Scientist: The target is Lipoprotein, possibly just one domain of it, and the binder is a 63-residue minibinder.
Target sequence: MTRTTAAIALVGAAGLAVAPTSTFAAGNACDGVKVEVTEARKQEYAPLVASAMEHRIKPAQVKLETIMESGDWSAAYVSTPASDDGVMFFQAANGKKRFRDVWGGWADPSEKPELVAWARKLGAPADLARCFAETVTE
Starting binder sequence: QRLFRRYENYNDPELRRIIEYFERRRQELLRRGGSEEELEELEREFRREVRRYLFLKGLREEQ

Modelled complex:
Amino acid sequence: MTRTTAAIALVGAAGLAVAPTSTFAAGNACDGVKVEVTEARKQEYAPLVASAMEHRIKPAQVKLETIMESGDWSAAYVSTPASDDGVMFFQAANGKKRFRDVWGGWADPSEKPELVAWARKLGAPADLARCFAETVTE
Amino acid sequence: QRLFRRYENYNDPELRRIIEYFERRRQELLRRGGSEEELEELEREFRREVRRYLFLKGLREEQ
Repeated sequence: MTRTTAAIALVGAAGLAVAPTSTFAAGNACDGVKVEVTEARKQEYAPLVASAMEHRIKPAQVKLETIMESGDWSAAYVSTPASDDGVMFFQAANGKKRFRDVWGGWADPSEKPELVAWARKLGAPADLARCFAETVTE
Repeated sequence: QRLFRRYENYNDPELRRIIEYFERRRQELLRRGGSEEELEELEREFRREVRRYLFLKGLREEQ
């Protein structure tokens, strides 16, 4: 005398075709670094930039060309009407980003090792330092 | 060449202090027989400090 009934109803999920992500596999310099620039990130960083500059710049005058984030560190590539371009470094602490330093002006590709060393000495993580150096020399 | 010649027209006391500091360092390095590589590194450091200052002040580097 044996009663055997094991019906496991599987809920069939319609296969979602995940559109192939156009993954460009050239993330060597910026691998591990979040580089997407959204309106929300622009709105977060524009006032931080304006506050760190020593002359009166309004957040609306700040142009963010790119934003690089790794861990609690970030670097913002900034243009303003009054200055040359610069890359401003920030570090999050206690939920607030604090300005740490800025690299101003032009950099030649031969300066990449110096750019990495400068950012590392500042305290930025290695991946951010590499992404920064690539960004300002390209 | 003199490090500060490019920046002498800014008429800015803080920039002048930066230039004077680096000129003193350059003279010390030359007096000690510093290498060409050491002089080039000093010049790169000087340009970084000036460009940092100009950016934060909302000034452009003159070409």
Structures and outcomes alike are computed here: each result is a predicted shift in binding, not a measured one. The starting design is the first parent. State how the L30E substitution alters the interaction between the binder and the target.

Colleague: It leaves the predicted interaction unaltered, so the parent stays. L30 sits on the binder's helix 2 and has no steady contact with the target, and neither does E30. Swapping a greasy side chain for a charged one probably matters little to binding where no target residue is near.

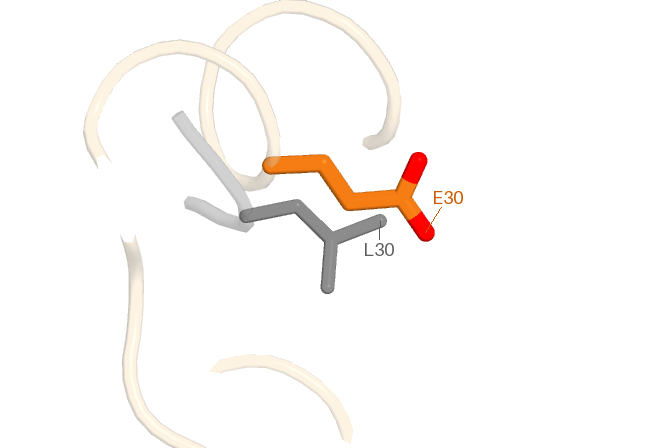
Close-up of the L30E edit, old side chain gray and new one orange; target residues would be blue, but none is close enough to be drawn. Only one of the repeated predictions is pictured each time, with dashes for its possible hydrogen bonds; the text counts only contacts that most of the models share.

Scientist: Does F55H, on helix 3 of the binder, bring about stronger binding than the parent's?

Colleague: No, predicted binding weakens, and by a large margin. In the parent, the binder's F55 packs against the target's M53, V78, S83, D85, G86, M88 and V102. H55 keeps V78, G86, M88 and V102 and adds a hydrogen bond to the backbone of D84, but loses the rest. Histidine is aromatic too, yet smaller and more polar, which probably suits this largely nonpolar patch less well.

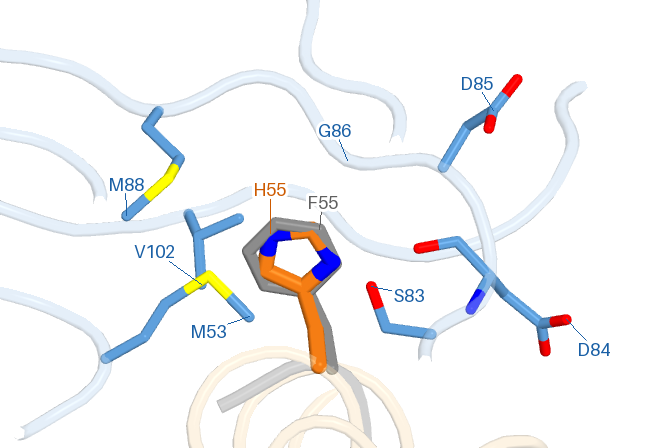
Close-up of the F55H edit with the target's M53, S83, D84, D85, G86, M88 and V102.

Scientist: True or false: relative to the parent, R52K/F55L would favor binding to the target? Both positions are on helix 3.

Colleague: False; it is predicted to disfavor binding, again by a lot. K52 holds on to the salt bridge with the target's D101 and still packs on V102. L55 keeps only V102 out of the seven residues F55 touches. Leucine is nonpolar but smaller than phenylalanine, so lost packing is a likely cause, though the two edits aren't tested apart.

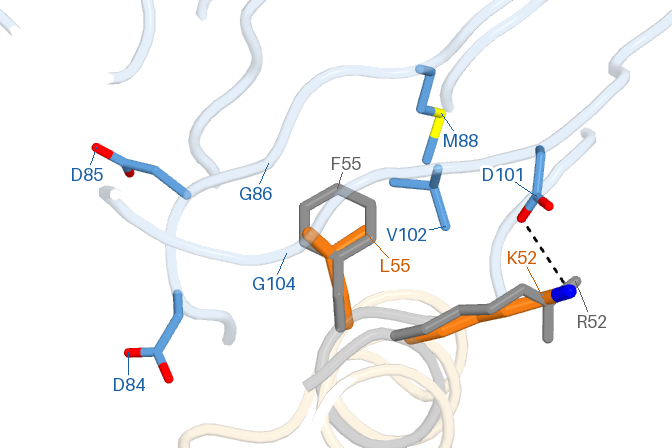
Close-up of the F55L and R52K edits with the target's D84, D85, G86, M88, D101, V102 and G104.

Scientist: Staying on helix 3, characterise the binding outcome of K57Q.

Colleague: Unchanged binding, as predicted, so the parent stands. The binder's K57 forms a salt bridge with the target's E54. Q57 has no charge to do that and hydrogen-bonds to the target's R56 instead. Nearby, the binder's R48 swaps its salt bridge with E114 for packing on W118, and L56 loses a backbone hydrogen bond to E54. Perhaps the gains and losses roughly cancel.

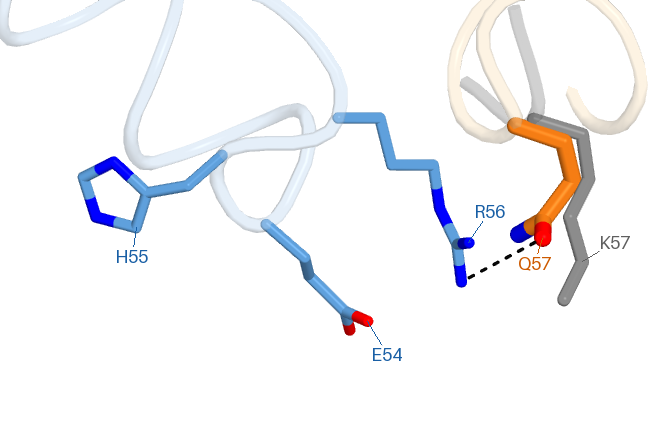
Close-up of the K57Q edit with the target's E54, H55 and R56.

Scientist: Now the loop after helix 3. Rank R60M/E61L against the parent: which binds the target more strongly?

Colleague: The parent, by a wide predicted margin. Its R60 side chain hydrogen-bonds to the backbone of the target's P81 and S83, packs on A82, S83 and D84, and forms a salt bridge with D84. The backbone of E61 also hydrogen-bonds to D84. The variant's interface isn't predicted reliably enough to read new contacts. Losing the arginine's positive charge beside an acidic residue may well hurt, but the pair can't be separated here.

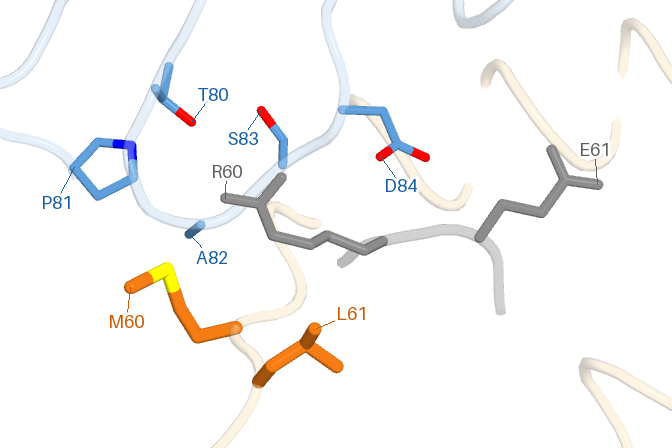
The R60M and E61L edits, with the variant laid onto the earlier design's pose, near the target's T80, P81, A82, S83 and D84.

Scientist: State how E61D alone alters the interaction.

Colleague: The predicted interaction is unaltered, and the parent stays. Position 61 keeps its backbone hydrogen bond to the target's D84. Aspartate is one carbon shorter than glutamate but carries the same charge, so a small effect is unsurprising.

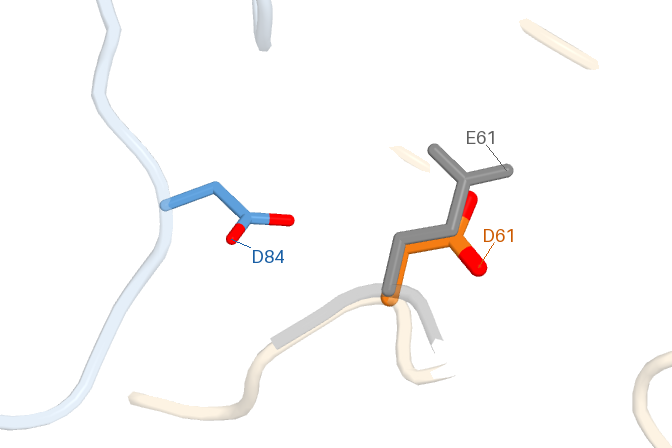
Close-up of the E61D edit with the target's D84.

Scientist: Does R51I/F55Q, back on helix 3, bring about stronger binding than the parent's?

Colleague: No, binding is predicted to weaken greatly. In the parent, R51 packs on the target's G104, while F55 fills its broad patch from M53 to V102. Neither new side chain gets a trustworthy position, so there are no new contacts to compare. Glutamine is polar and lacks the aromatic ring, a plausible problem at position 55; what R51I adds is unknown.

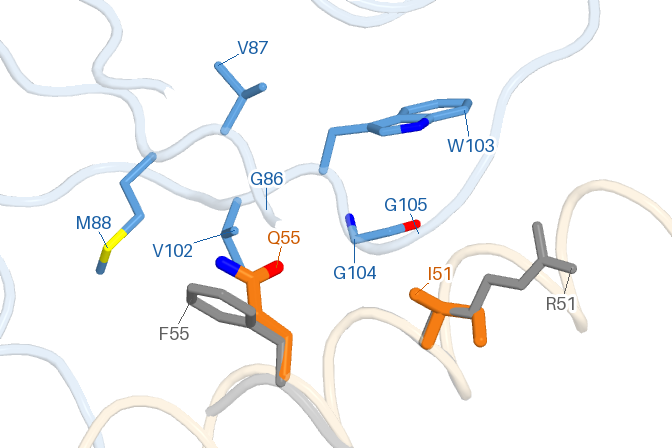
The F55Q and R51I edits, with the variant laid onto the earlier design's pose, near the target's G86, V87, M88, V102, W103, G104 and G105.

Scientist: True or false: L56Y would favor binding to the target, relative to the parent?

Colleague: False; it is predicted to disfavor binding strongly. The binder's L56, on helix 3, packs on the target's F99 and V102, and its backbone hydrogen-bonds to the backbone of E54. For Y56 the model offers no dependable placement. Tyrosine is bulkier and carries a polar hydroxyl, so it may not fit where leucine does.

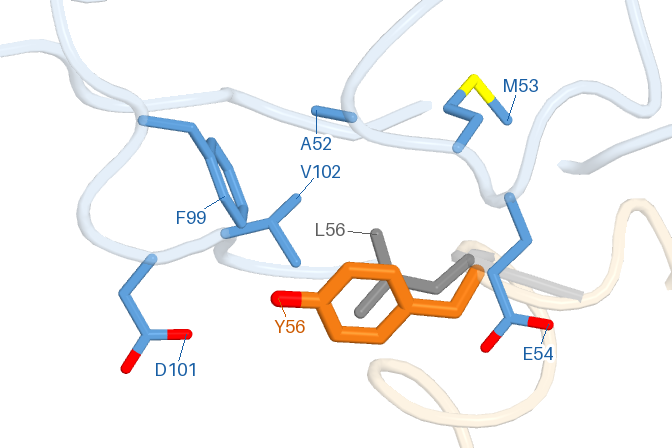
The L56Y edit near the target's A52, M53, E54, F99, D101 and V102.

Scientist: Characterise the binding outcome of R48N/R60L, one edit on helix 3 and one in the loop.

Colleague: Severely impaired binding, by prediction. N48 still packs on the target's W103 but loses the salt bridge with E114. L60 still packs on A82 and S83 but loses the salt bridge with D84 and the hydrogen bonds to the backbone of P81 and S83. Two positive charges facing acidic target residues are gone, which probably contributes, though the shares can't be divided.

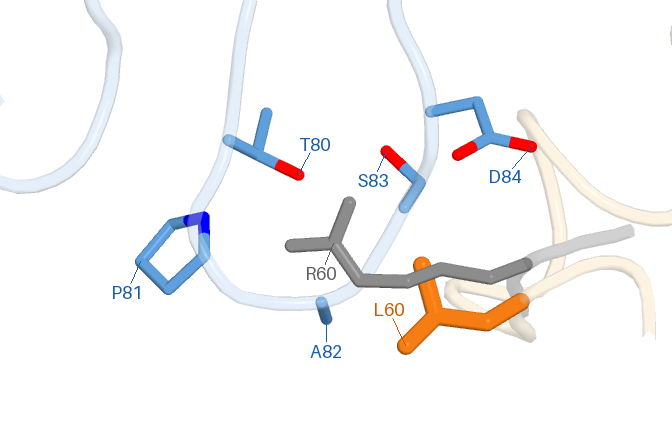
Close-up of the R60L edit with the target's T80, P81, A82, S83 and D84.

Scientist: Rank Q1S/L59I against the parent: which binds the target more strongly?

Colleague: The variant appears stronger in the prediction, so it becomes the new parent, carrying S1 and I59. The contacts don't really explain why. Position 1, in a loop, has no steady target contact before or after. Position 59, in the loop after helix 3, only grazes the target: A82, S83 and D84 with leucine, A82 and S83 with isoleucine. Elsewhere, the binder's L56 gains packing on M53 and a backbone hydrogen bond to H55, while R60 stops packing on A82. Neither edit can be credited alone.

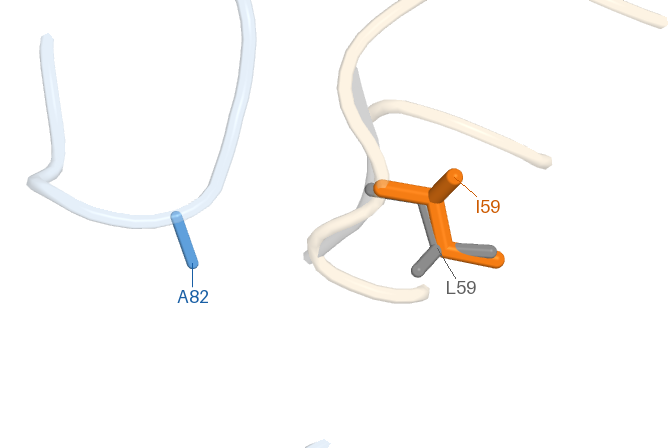
Close-up of the L59I edit with the target's A82.

Scientist: On that new parent, state how K57N alters the interaction.

Colleague: It is enhanced, according to the prediction, and N57 is carried forward too. In this parent, K57 touches the target through a backbone hydrogen bond to H55. N57 lacks that bond and sits only at the edge of contact with E54 and H55. The listed contacts shrink, so they don't account for the gain. What can be said is that lysine's charge seems unnecessary here.

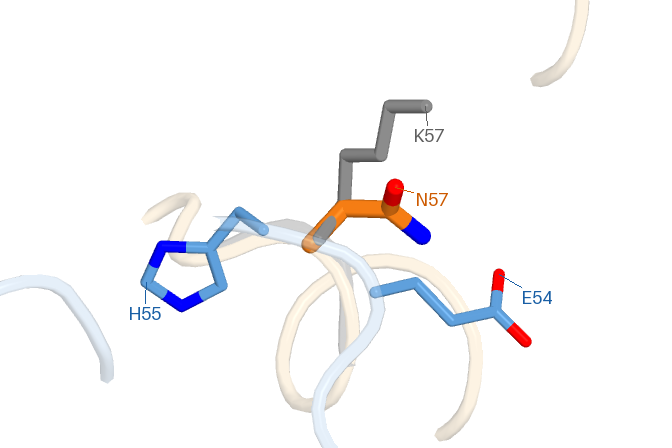
Close-up of the K57N edit with the target's E54 and H55.

Scientist: Does E61L, without a partner this time, bring about stronger binding than the parent's?

Colleague: No, predicted binding weakens, plainly though not drastically. E61 is an acid close to the target's acidic D84, so removing its charge might sound helpful. But L61 has no steady contact with the target, and the backbone hydrogen bond to D84 is lost. That loss is a likely reason, since E61D kept the bond and held level.

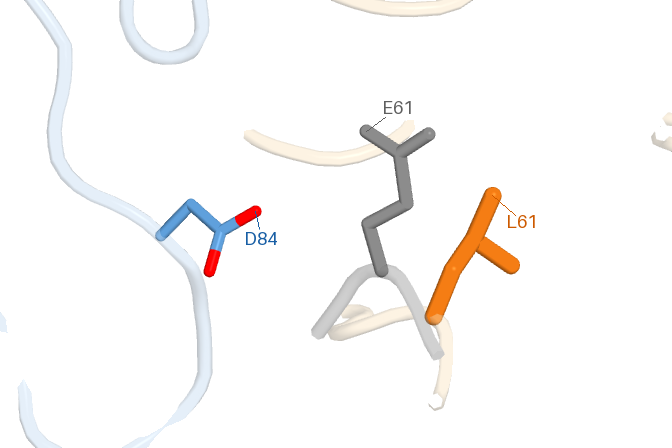
Close-up of the E61L edit with the target's D84.

Scientist: True or false: R2E/R26Y, on helices 1 and 2, would favor binding to the target?

Colleague: False; predicted binding is unaffected, and the parent remains. Neither position has a steady target contact with the old or the new side chain, which fits the flat result despite the change in charge.

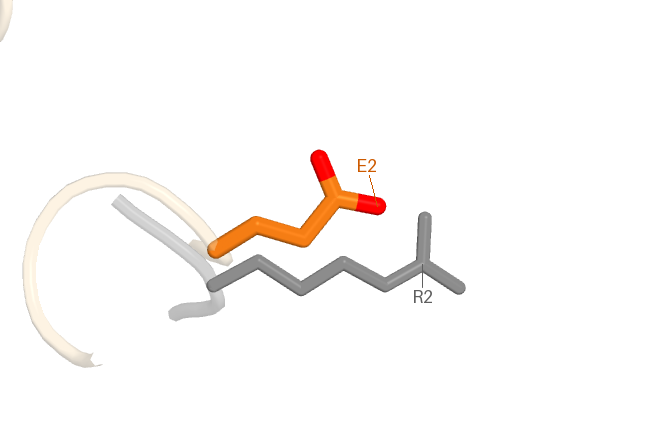
Close-up of the R2E edit, with no target residue close enough to be drawn.

Scientist: Characterise the binding outcome of N57Q/E61M.

Colleague: Badly impaired binding, again as a prediction. Q57 gains a hydrogen bond to the target's E54, but M61 only brushes D84 and loses the backbone hydrogen bond there. E61L already suggested that position 61 tolerates a nonpolar side chain poorly, so M61 may be part of the trouble. How much Q57 contributes is unresolved.

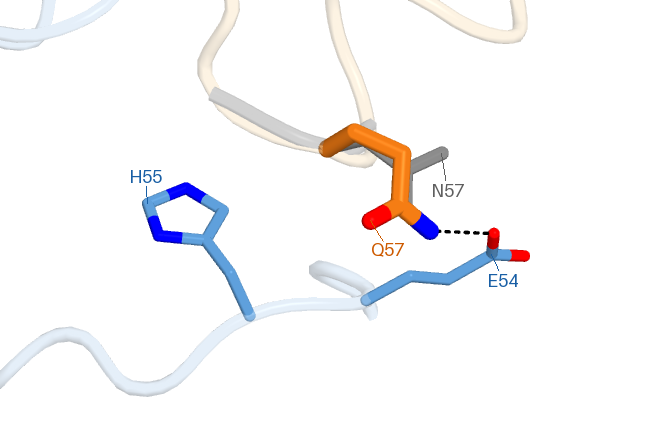
Close-up of the N57Q edit with the target's E54 and H55.

Scientist: Rank R2E/L30E against the parent.

Colleague: Neither leads; they look equivalent in the prediction, and the parent stays. Both positions lack steady target contact before and after, so the new negative charges probably sit too far away to matter.

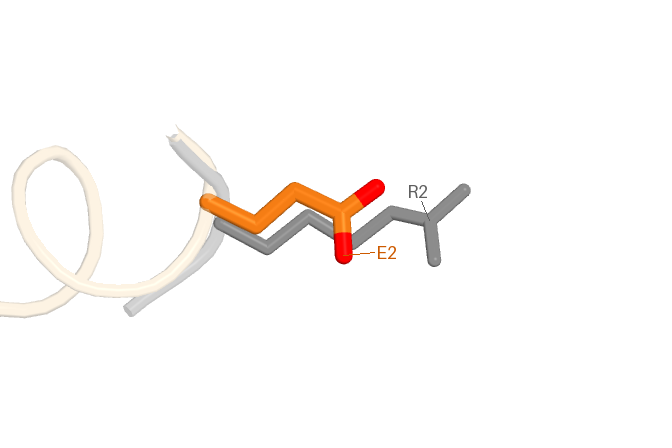
Close-up of the R2E edit, with no target residue close enough to be drawn.

Scientist: State how R51Y/R60M alters the interaction.

Colleague: It is greatly diminished, the model predicts. Y51 looks busy: it packs on the target's D84 and G104 and hydrogen-bonds to the backbone of D84 and D85. M60, however, only packs on A82 and S83, without R60's salt bridge to D84 or its hydrogen bonds to P81, A82 and S83. The binder's R48 also loses W118, and E61 its backbone bond to D84. The new tyrosine contacts evidently don't compensate, and the missing charge at 60 is a plausible factor.

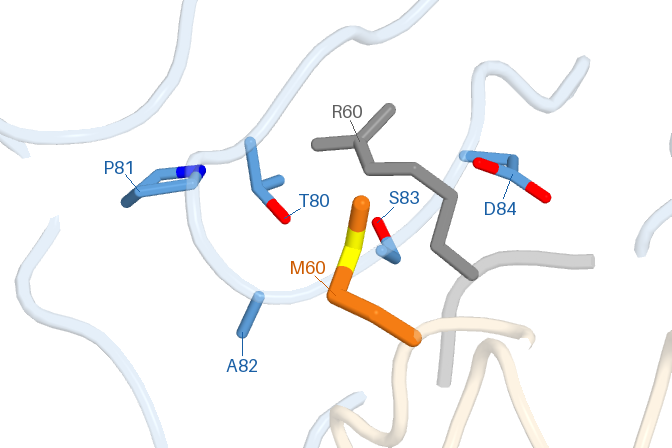
Close-up of the R60M edit with the target's T80, P81, A82, S83 and D84.

Scientist: Does R26Y by itself bring about stronger binding than the parent's?

Colleague: No; predicted binding matches the parent's, which stays. On helix 2, neither R26 nor Y26 has a steady contact with the target, so a neutral result is reasonable.

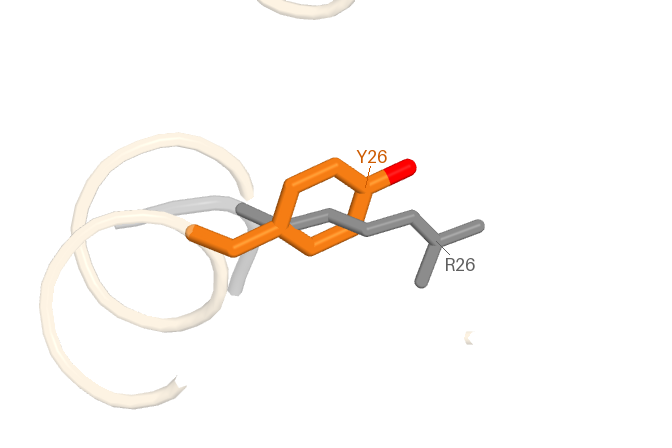
Close-up of the R26Y edit, with no target residue close enough to be drawn.

Scientist: True or false: R60K would favor binding to the target?

Colleague: False; binding is predicted to be unaffected. K60 packs on the target's A82 and S83, but the salt bridge with D84 and the hydrogen bonds aren't seen. Lysine does keep the positive charge near acidic D84, and that may be enough.

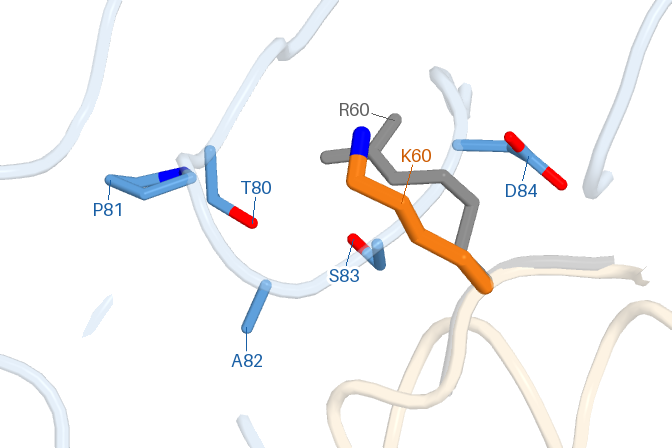
Close-up of the R60K edit with the target's T80, P81, A82, S83 and D84.

Scientist: So which design comes out on top?

Colleague: The parent carrying Q1S, L59I and K57N, which is predicted to bind better than the starting design.
Final binder sequence: SRLFRRYENYNDPELRRIIEYFERRRQELLRRGGSEEELEELEREFRREVRRYLFLNGIREEQ

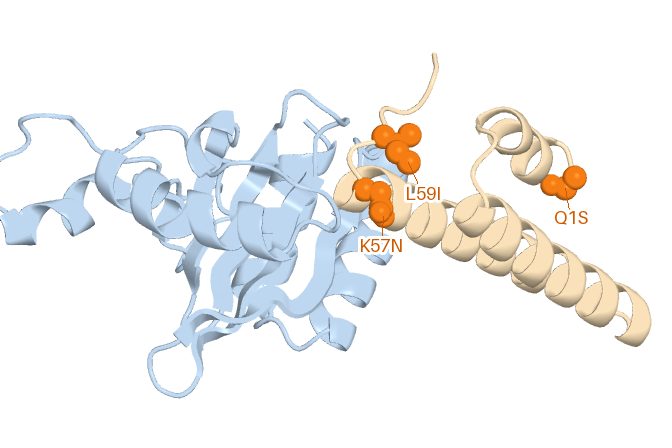
The whole final complex, target pale blue and binder pale orange, with the side chains that differ from the start, at positions 1, 57 and 59, as orange spheres.

Scientist: What does this target want from a binder, then?

Colleague: The predictions favor a helix 3 with a nonpolar core and positive charges around it, running into a loop that stays close to D84. At 55, keep phenylalanine against the target's M53, V78, G86, M88 and V102: histidine alone fared far worse, and leucine and glutamine did too, though each came with a second edit. At 56, keep leucine beside F99 and V102, and avoid tyrosine.

At 60, keep a positive charge near D84. Lysine matched arginine, while every variant with methionine or leucine there did far worse, always alongside another edit. At 61, keep an acid: aspartate held level and leucine lost ground, perhaps because the backbone bond to D84 went with it. R48 and R52 face the acidic E114 and D101, and R44 also pairs with E114, so positive charge looks sensible there, but none of the three was tested alone.

Position 57 is more forgiving: asparagine is favored over lysine, for reasons the contacts don't show. Positions 2, 26 and 30 lie away from the target, and changes there are predicted to do little for binding.